Q: The target is an SHS2 domain-containing protein from Anaerolineae: MDAERPFSGFKEVPHKADIALDVFAPNLPEMFINAAMGLYHILGIRKGTTDLEEIHITLDDIDREGLLVVFLTELLYRVEEGRVVNQFSLTIHENHLEADLKVVPVLSRQREVKAVTYHELKINKENGSYHTRLVFDL

The starting minibinder is: MKEVKSAGLIELSNGEHRLDAKEYDDGTFMAIDYENEDSTVAYPFNKDGEPFTSLDELKAFVESL

The predicted pose of the binder on its target:
């Protein structure tokens, strides 16, 4: 079991009146990236091919669950401003995140997300694999 | 994007280091550079903003970096 690589990615799961994702990764930066990819999947983003822009973000929170919510909320706001991440470079140490992101224009989206929810969010690590369930308020 | 399987390692054209290629169950690919325990670089999309749909396409993109 210890020699087996952990799963990486995201999977949409049934949830009451909202949308949820199960997110898995071998480390926190990749989990945050997979969560972002899941958010973009929910939004149904179509990307442009011009005006590649590099942006730098620094974020802090009291725990890693809060950091994840703040990161996704930041990305959601940028989608509302017409930008979507095309390339990720994330460094996470303790509860501090630095990201160098290359962004492109949003051409369209199929759905709106009101908020990334924090309530009862927990990031678990078992056998070298991180996993969490995110719930998005539509 | 669902479960992923490692599709091997991709060497940069200058030969300095290698990236992991990941394959997803929808037939798409992504390149990951783990750099160190705290840092990850991910290339989920080509220059047209579309997922990579073949390992050859992904390799060509990475080698052009």
């Amino acid at each position: 079991m210890d020699a087996e690589r952990p799963f990486s990615g995201f999977k949409e799961v049934p949830h009451k009146a909202d949308i949820a994702l199960d997110v898995f990764a071998p480390n926190l930066p990749e989990m945050f990236i997979n969560a972002a990819m899941g958010l973009y999947h929910i939004l149904g983003i179509r990307k442009g091919t011009t005006d590649l822009e590099e942006i730098h973000i620094t974020l802090d929170d009291i725990d890693r669950e809060g950091l994840l919510v703040v990161f996704l909320t930041e990305l959601l706001y940028r989608v509302e401003e017409g930008r979507v991440v095309n390339q990720f470079s994330l460094t996470i140490h303790e509860n501090h995140l630095e990201a160098d992101l290359k962004v492109v224009p949003v051409l369209s989206r199929q759905r709106e997300v009101k908020a990334v929810t924090y309530h009862e969010l927990k990031i678990n690590k078992e056998n070298g694999s991180y996993h969490t369930r995110l719930v998005f308020d539509l | 994007m669902k479960e992923v399987k490692s599709a091997g390692l991709i060497e940069l054209s200058n030969g300095e280091h290698r990236l992991d290629a990941k394959e997803y169950d929808d037939g798409t690919f992504m390149a990951i550079d783990y750099e160190n325990e705290d840092s990850t670089v991910a290339y989920p999309f080509n220059k047209d903003g579309e997922p990579f749909t073949s390992l050859d396409e992904l390799k060509a993109f990475v080698e052009s970096l």

A: Every structure and binding outcome discussed here is computed rather than measured.

Q: The first candidate changes binder Lys2 to Tyr, Glu3 to Val and Thr40 to Tyr. Lys2 grazes target Phe10, Glu3 has no steady partner, and Thr40 touches target Asn27, Pro29, Ile33 and Leu90. Is this a gain or a loss?

A: A predicted loss. Tyr2 pairs with target Phe10 and Val3 meets target Pro6 and Lys11, but Tyr40 loses target Ile33, and binder Tyr34 leaves target Pro26 and Glu30. The ring at 40 may be too bulky.

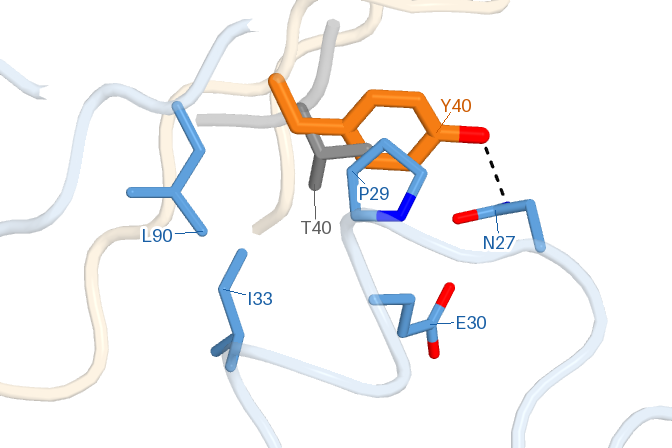
Thr40 to Tyr near target Asn27, Pro29 and Ile33, with the old side chain gray, the new orange and the target blue. Dashes in these pictures mark polar contacts in a single prediction; the description keeps to bonds found in a majority of the models.

Q: What happens with binder Asn46 to Lys, in a loop that brushes target Asn86?

A: Predicted binding gets much weaker, with no reliable placement on the target. So faint a contact doesn't explain this.

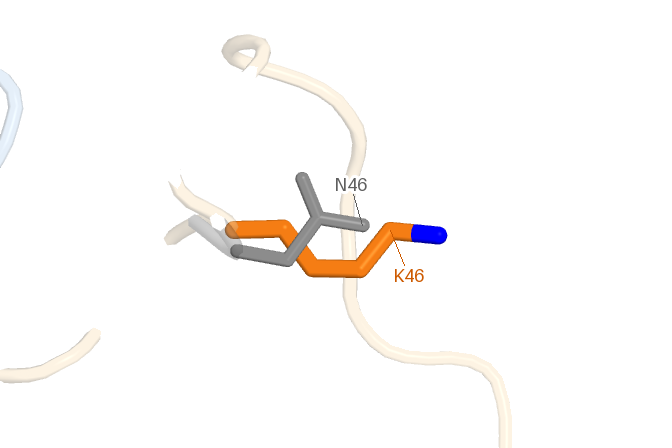
Asn46 to Lys, overlaid on the earlier pose.

Q: Take binder Glu3 to Leu, Ser39 to His and Phe45 to Gln. Ser39 hydrogen-bonds to target Thr91, and Phe45 rests against target Met37, Lys47 and Asn86. Do these raise, lower or preserve binding?

A: They lower it sharply in the prediction, and no convincing complex forms. Losing the aromatic cover over Met37 may contribute.

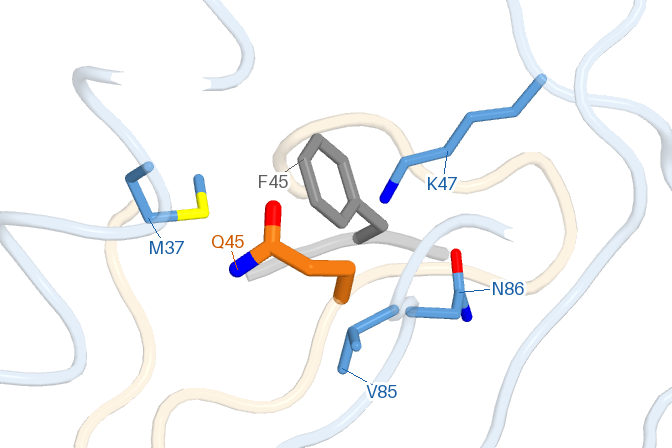
Phe45 to Gln, overlaid near target Met37, Lys47 and Asn86.

Q: Is binder Ser39 to Thr alone, on the strand beside target Thr91, a gain or a loss?

A: A predicted gain, making this the best design so far. The hydrogen bond persists, so contacts don't explain it; branched threonine may favor the strand shape.

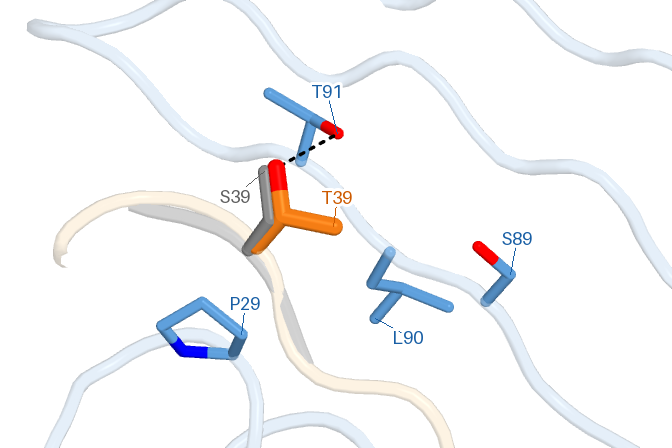
Ser39 to Thr beside target Leu90 and Thr91.

Q: What if we add binder Glu3 to Arg, Lys22 to Ile and Ala42 to Pro? On the target, Glu3 skims Pro6 and Ser8, Lys22 salt-bridges Glu30, and Ala42 touches Ile33 and pairs backbones with Phe88.

A: Modelled binding weakens greatly, with no dependable pose. Proline lacks an amide hydrogen and probably disrupts strand pairing, though the salt bridge goes too.

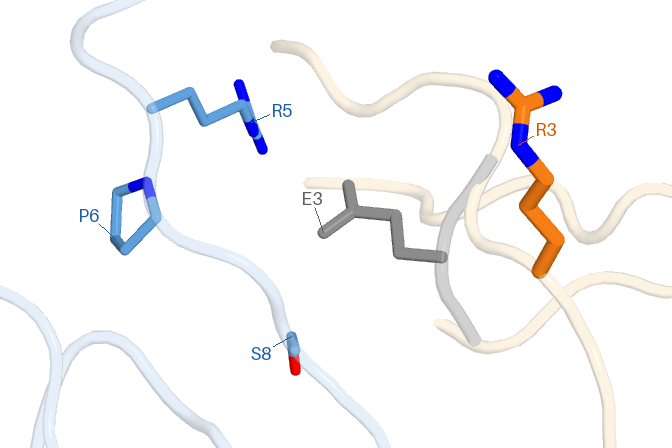
Glu3 to Arg, overlaid near target Arg5, Pro6 and Ser8.

Q: Consider binder Thr40 to Tyr, Pro44 to Met and Phe45 to Ala. Thr40 meets target Asn27, Ile33 and Leu90, while both loop residues cover target Met37. Does binding rise, fall or hold?

A: It is predicted to fall steeply, leaving the binder's position uncertain. Stripping the loop's hydrophobic packing could add to a poor fit at 40.

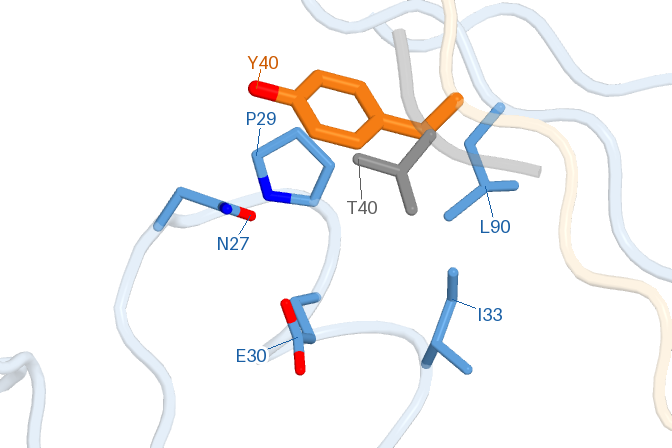
Thr40 to Tyr among target Asn27, Pro29 and Ile33.

Q: Are binder Asp38 to Arg, Thr40 to Glu and Lys47 to Glu a gain or a loss? Asp38 hydrogen-bonds to target Ile92 and His93, Thr40 sits as before, and binder Lys47 grazes target Thr49.

A: A large computed loss, without a trustworthy complex. A charge beside hydrophobic target Ile33 may be costly.

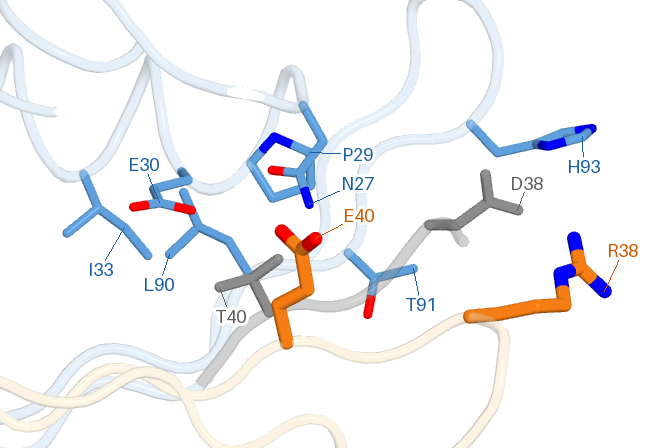
Thr40 to Glu and Asp38 to Arg, overlaid near target Ile33 and His93.

Q: What happens with binder Asp38 to Gly and Thr40 to Asp at those same sites, plus Asp20 to Ile, where there is no steady contact?

A: Expected binding gets far weaker, and no clear pose emerges. Charge at 40 is again a suspect, as is glycine's flexibility.

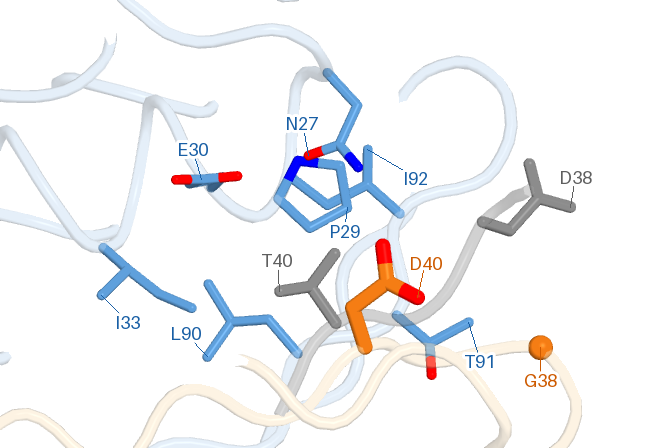
Thr40 to Asp and Asp38 to Gly, overlaid near target Ile33 and Ile92.

Q: Binder Lys22 pairs with target Glu30, Thr39 with target Thr91, and Pro44 lies against target Met37 and Phe88. Do Lys22 to Phe, Thr39 to Asn and Pro44 to Gln raise, lower or preserve binding?

A: They lower predicted binding greatly. The binder finds no settled position, perhaps because it loses both a salt bridge and proline's rigid packing.

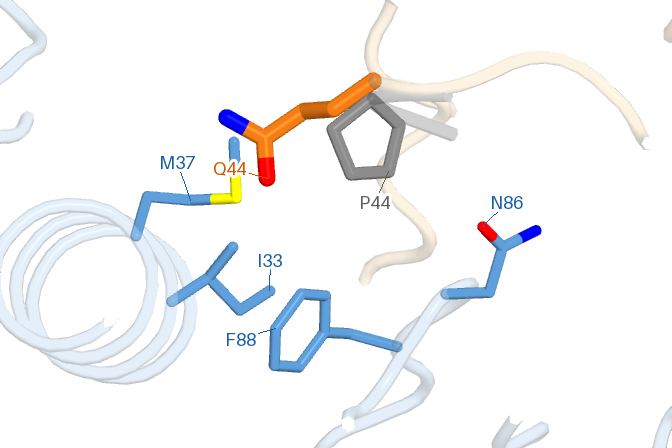
Pro44 to Gln, overlaid near target Met37 and Phe88.

Q: Gain or loss for binder Asn46 to Tyr, Lys47 to Ala and Asp48 to Gln? The first two brush target Asn86 and Thr49 respectively, and Asp48 leans on that threonine.

A: A heavy predicted loss, with no reliable docking. These residues may hold the loop's shape, which would also fit the earlier Asn46 result.

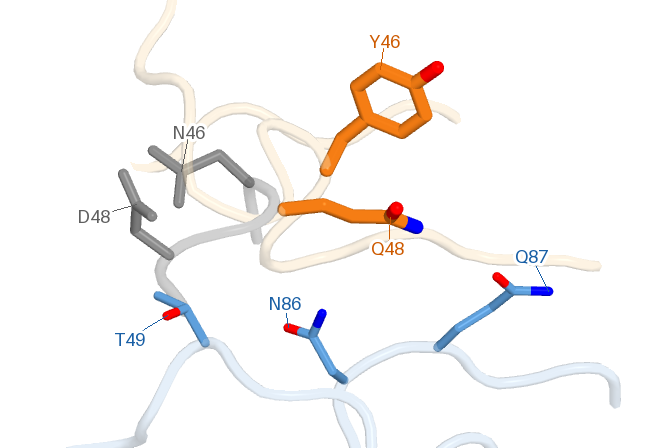
Asn46 to Tyr and Asp48 to Gln near target Thr49 and Asn86.

Q: What happens with binder Lys22 to Tyr, Tyr34 to Lys and Thr40 to Ile? Lys22 and Tyr34 both engage target Glu30; Thr40 hydrogen-bonds to target Asn27 and touches Ile33.

A: Predicted binding improves, and all three substitutions carry forward. Tyr22 hydrogen-bonds to target Glu30 and reaches target Phe7, while Lys34 only grazes Asn27. Ile40 nestles against target Asn27, Pro29 and Ile33, plausibly suiting that largely nonpolar patch, though no substitution is isolated.

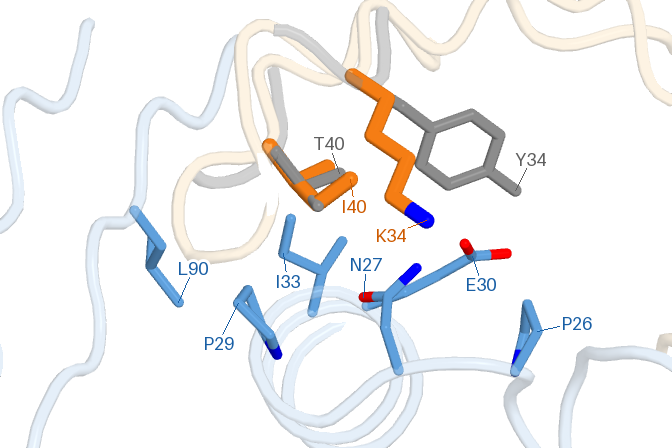
Thr40 to Ile and Tyr34 to Lys near target Pro29, Glu30 and Ile33.

Q: Do binder Glu3 to Arg, Val4 to Tyr and Gly49 to Asn raise, lower or preserve binding? On the target, Glu3 now touches Pro6, Val4 meets Phe7 and Ser8, and Gly49 skims Lys47, Thr49 and Asn86.

A: They lower it greatly in the model. Arg3 reaches target Phe7 and Asn49 bonds to target Gly48 and Asn86, but the binder shifts, and its residues 4 and 22 lose Phe7. The larger side chains may force that shift.

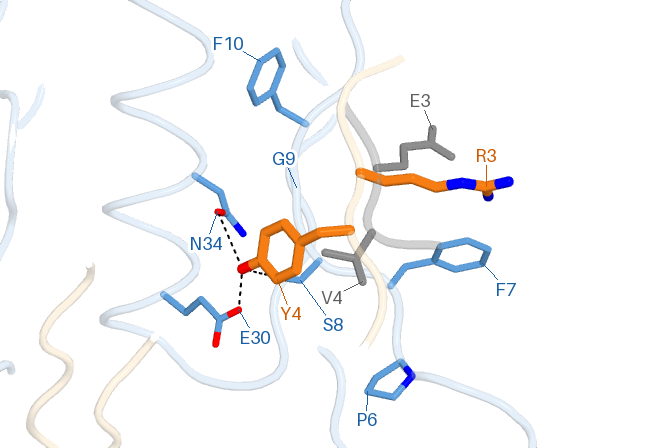
Val4 to Tyr and Glu3 to Arg near target Pro6, Phe7 and Ser8.

Q: Are binder Lys2 to Leu, Met30 to Leu and Asp38 to Gln a gain or a loss? Lys2 pairs backbones with target Phe10, Met30 has no steady partner, and Asp38 hydrogen-bonds to target His93.

A: A predicted loss. Leu2 keeps the pairing and Leu30 stays uninvolved, but Gln38 touches His93 without the hydrogen bond, a possible cause.

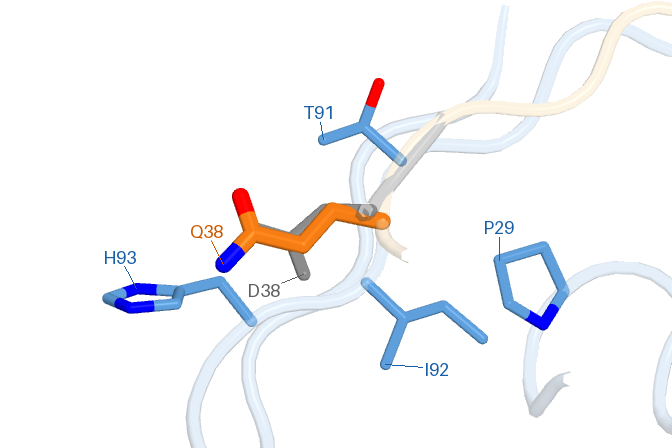
Asp38 to Gln beside target Ile92 and His93.

Q: What happens with binder Ile32 to Val, Ile40 to Ser and Tyr43 to Phe? On the target, Ile32 grazes Glu30, Ile40 covers Pro29 and Ile33, and Tyr43 rests on Gln87.

A: Computed binding gets much weaker. Val32 meets Glu30 and Phe43 keeps Gln87, while Ser40 bonds to target Asn27 but loses Ile33. That nonpolar contact probably matters more.

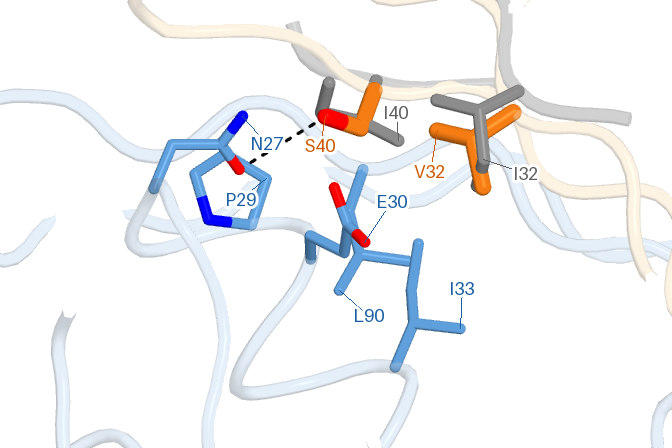
Ile40 to Ser and Ile32 to Val near target Asn27, Glu30 and Ile33.

Q: Do binder Glu3 to Ile, Gly8 to Ala and Thr39 to Ser raise, lower or preserve binding? Glu3 touches target Pro6, Gly8 has no steady partner, and Thr39 bonds to target Thr91.

A: They raise predicted binding and are kept. Ile3 spreads across target Pro6, Gly9, Phe10 and Phe24, Ala8 stays uninvolved, and Ser39 retains the bond. Added hydrophobic packing may outweigh undoing the earlier threonine gain.

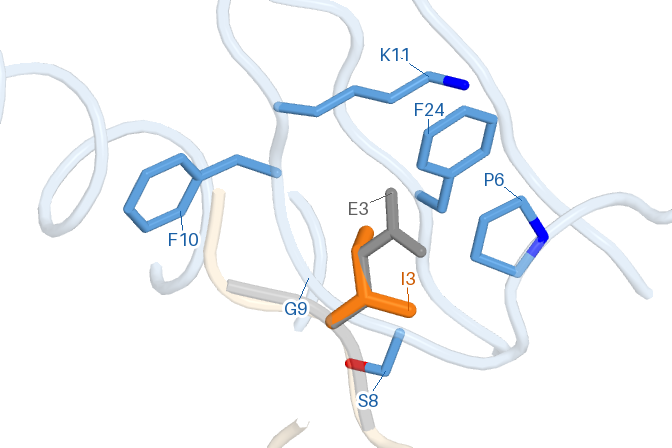
Glu3 to Ile among target Pro6, Phe10 and Phe24.

Q: Gain or loss for binder Ile3 to Lys, Asn14 to Asp and Asp38 to Glu? Ile3 fills that patch, Asn14 has no steady contact, and Asp38 bonds to target Ile92 and His93.

A: A modelled loss. Glu38 keeps those bonds and Asp14 stays uninvolved, but Lys3 retains only target Pro6, so lost hydrophobic packing is the likely reason.

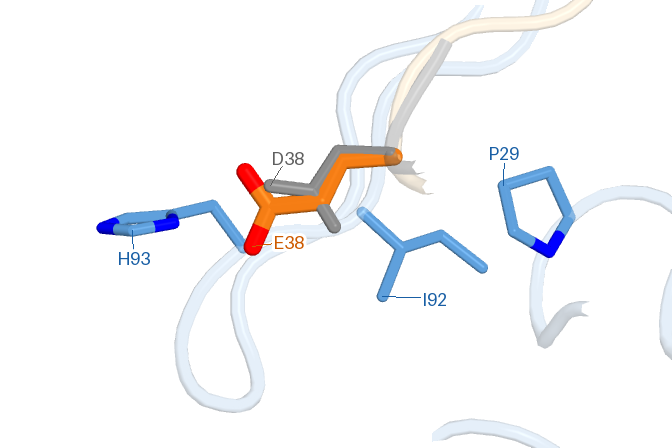
Asp38 to Glu beside target Ile92 and His93.

Q: Which design is best overall?

A: The one with binder Ile3, Ala8, Tyr22, Lys34 and Ile40, predicted to bind far better than the start: MKIVKSAALIELSNGEHRLDAYEYDDGTFMAIDKENEDSIVAYPFNKDGEPFTSLDELKAFVESL

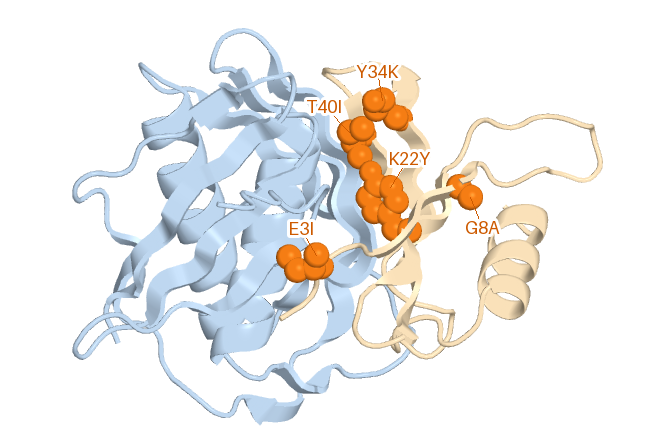
The final complex, target pale blue and binder pale orange, with side chains that differ from the start as orange spheres.

Q: What does this target want from a binder?

A: The predictions favor backbone pairing in two places: binder residues 38, 40 and 42 with target Ile92, Leu90 and Phe88, and binder residues 2 and 4 with target Phe10 and Ser8. They favor isoleucine at binder positions 3 and 40, tyrosine at 22 for target Phe7 and Glu30, aspartate at 38, a small hydroxyl side chain at 39, and binder Pro44 and Phe45 over target Met37.

They disfavor charge at binder position 3, charged, tiny or aromatic residues at 40, proline at 42, and changes to the loop from 44 to 49. Most substitutions come in groups, so these individual preferences remain inferences.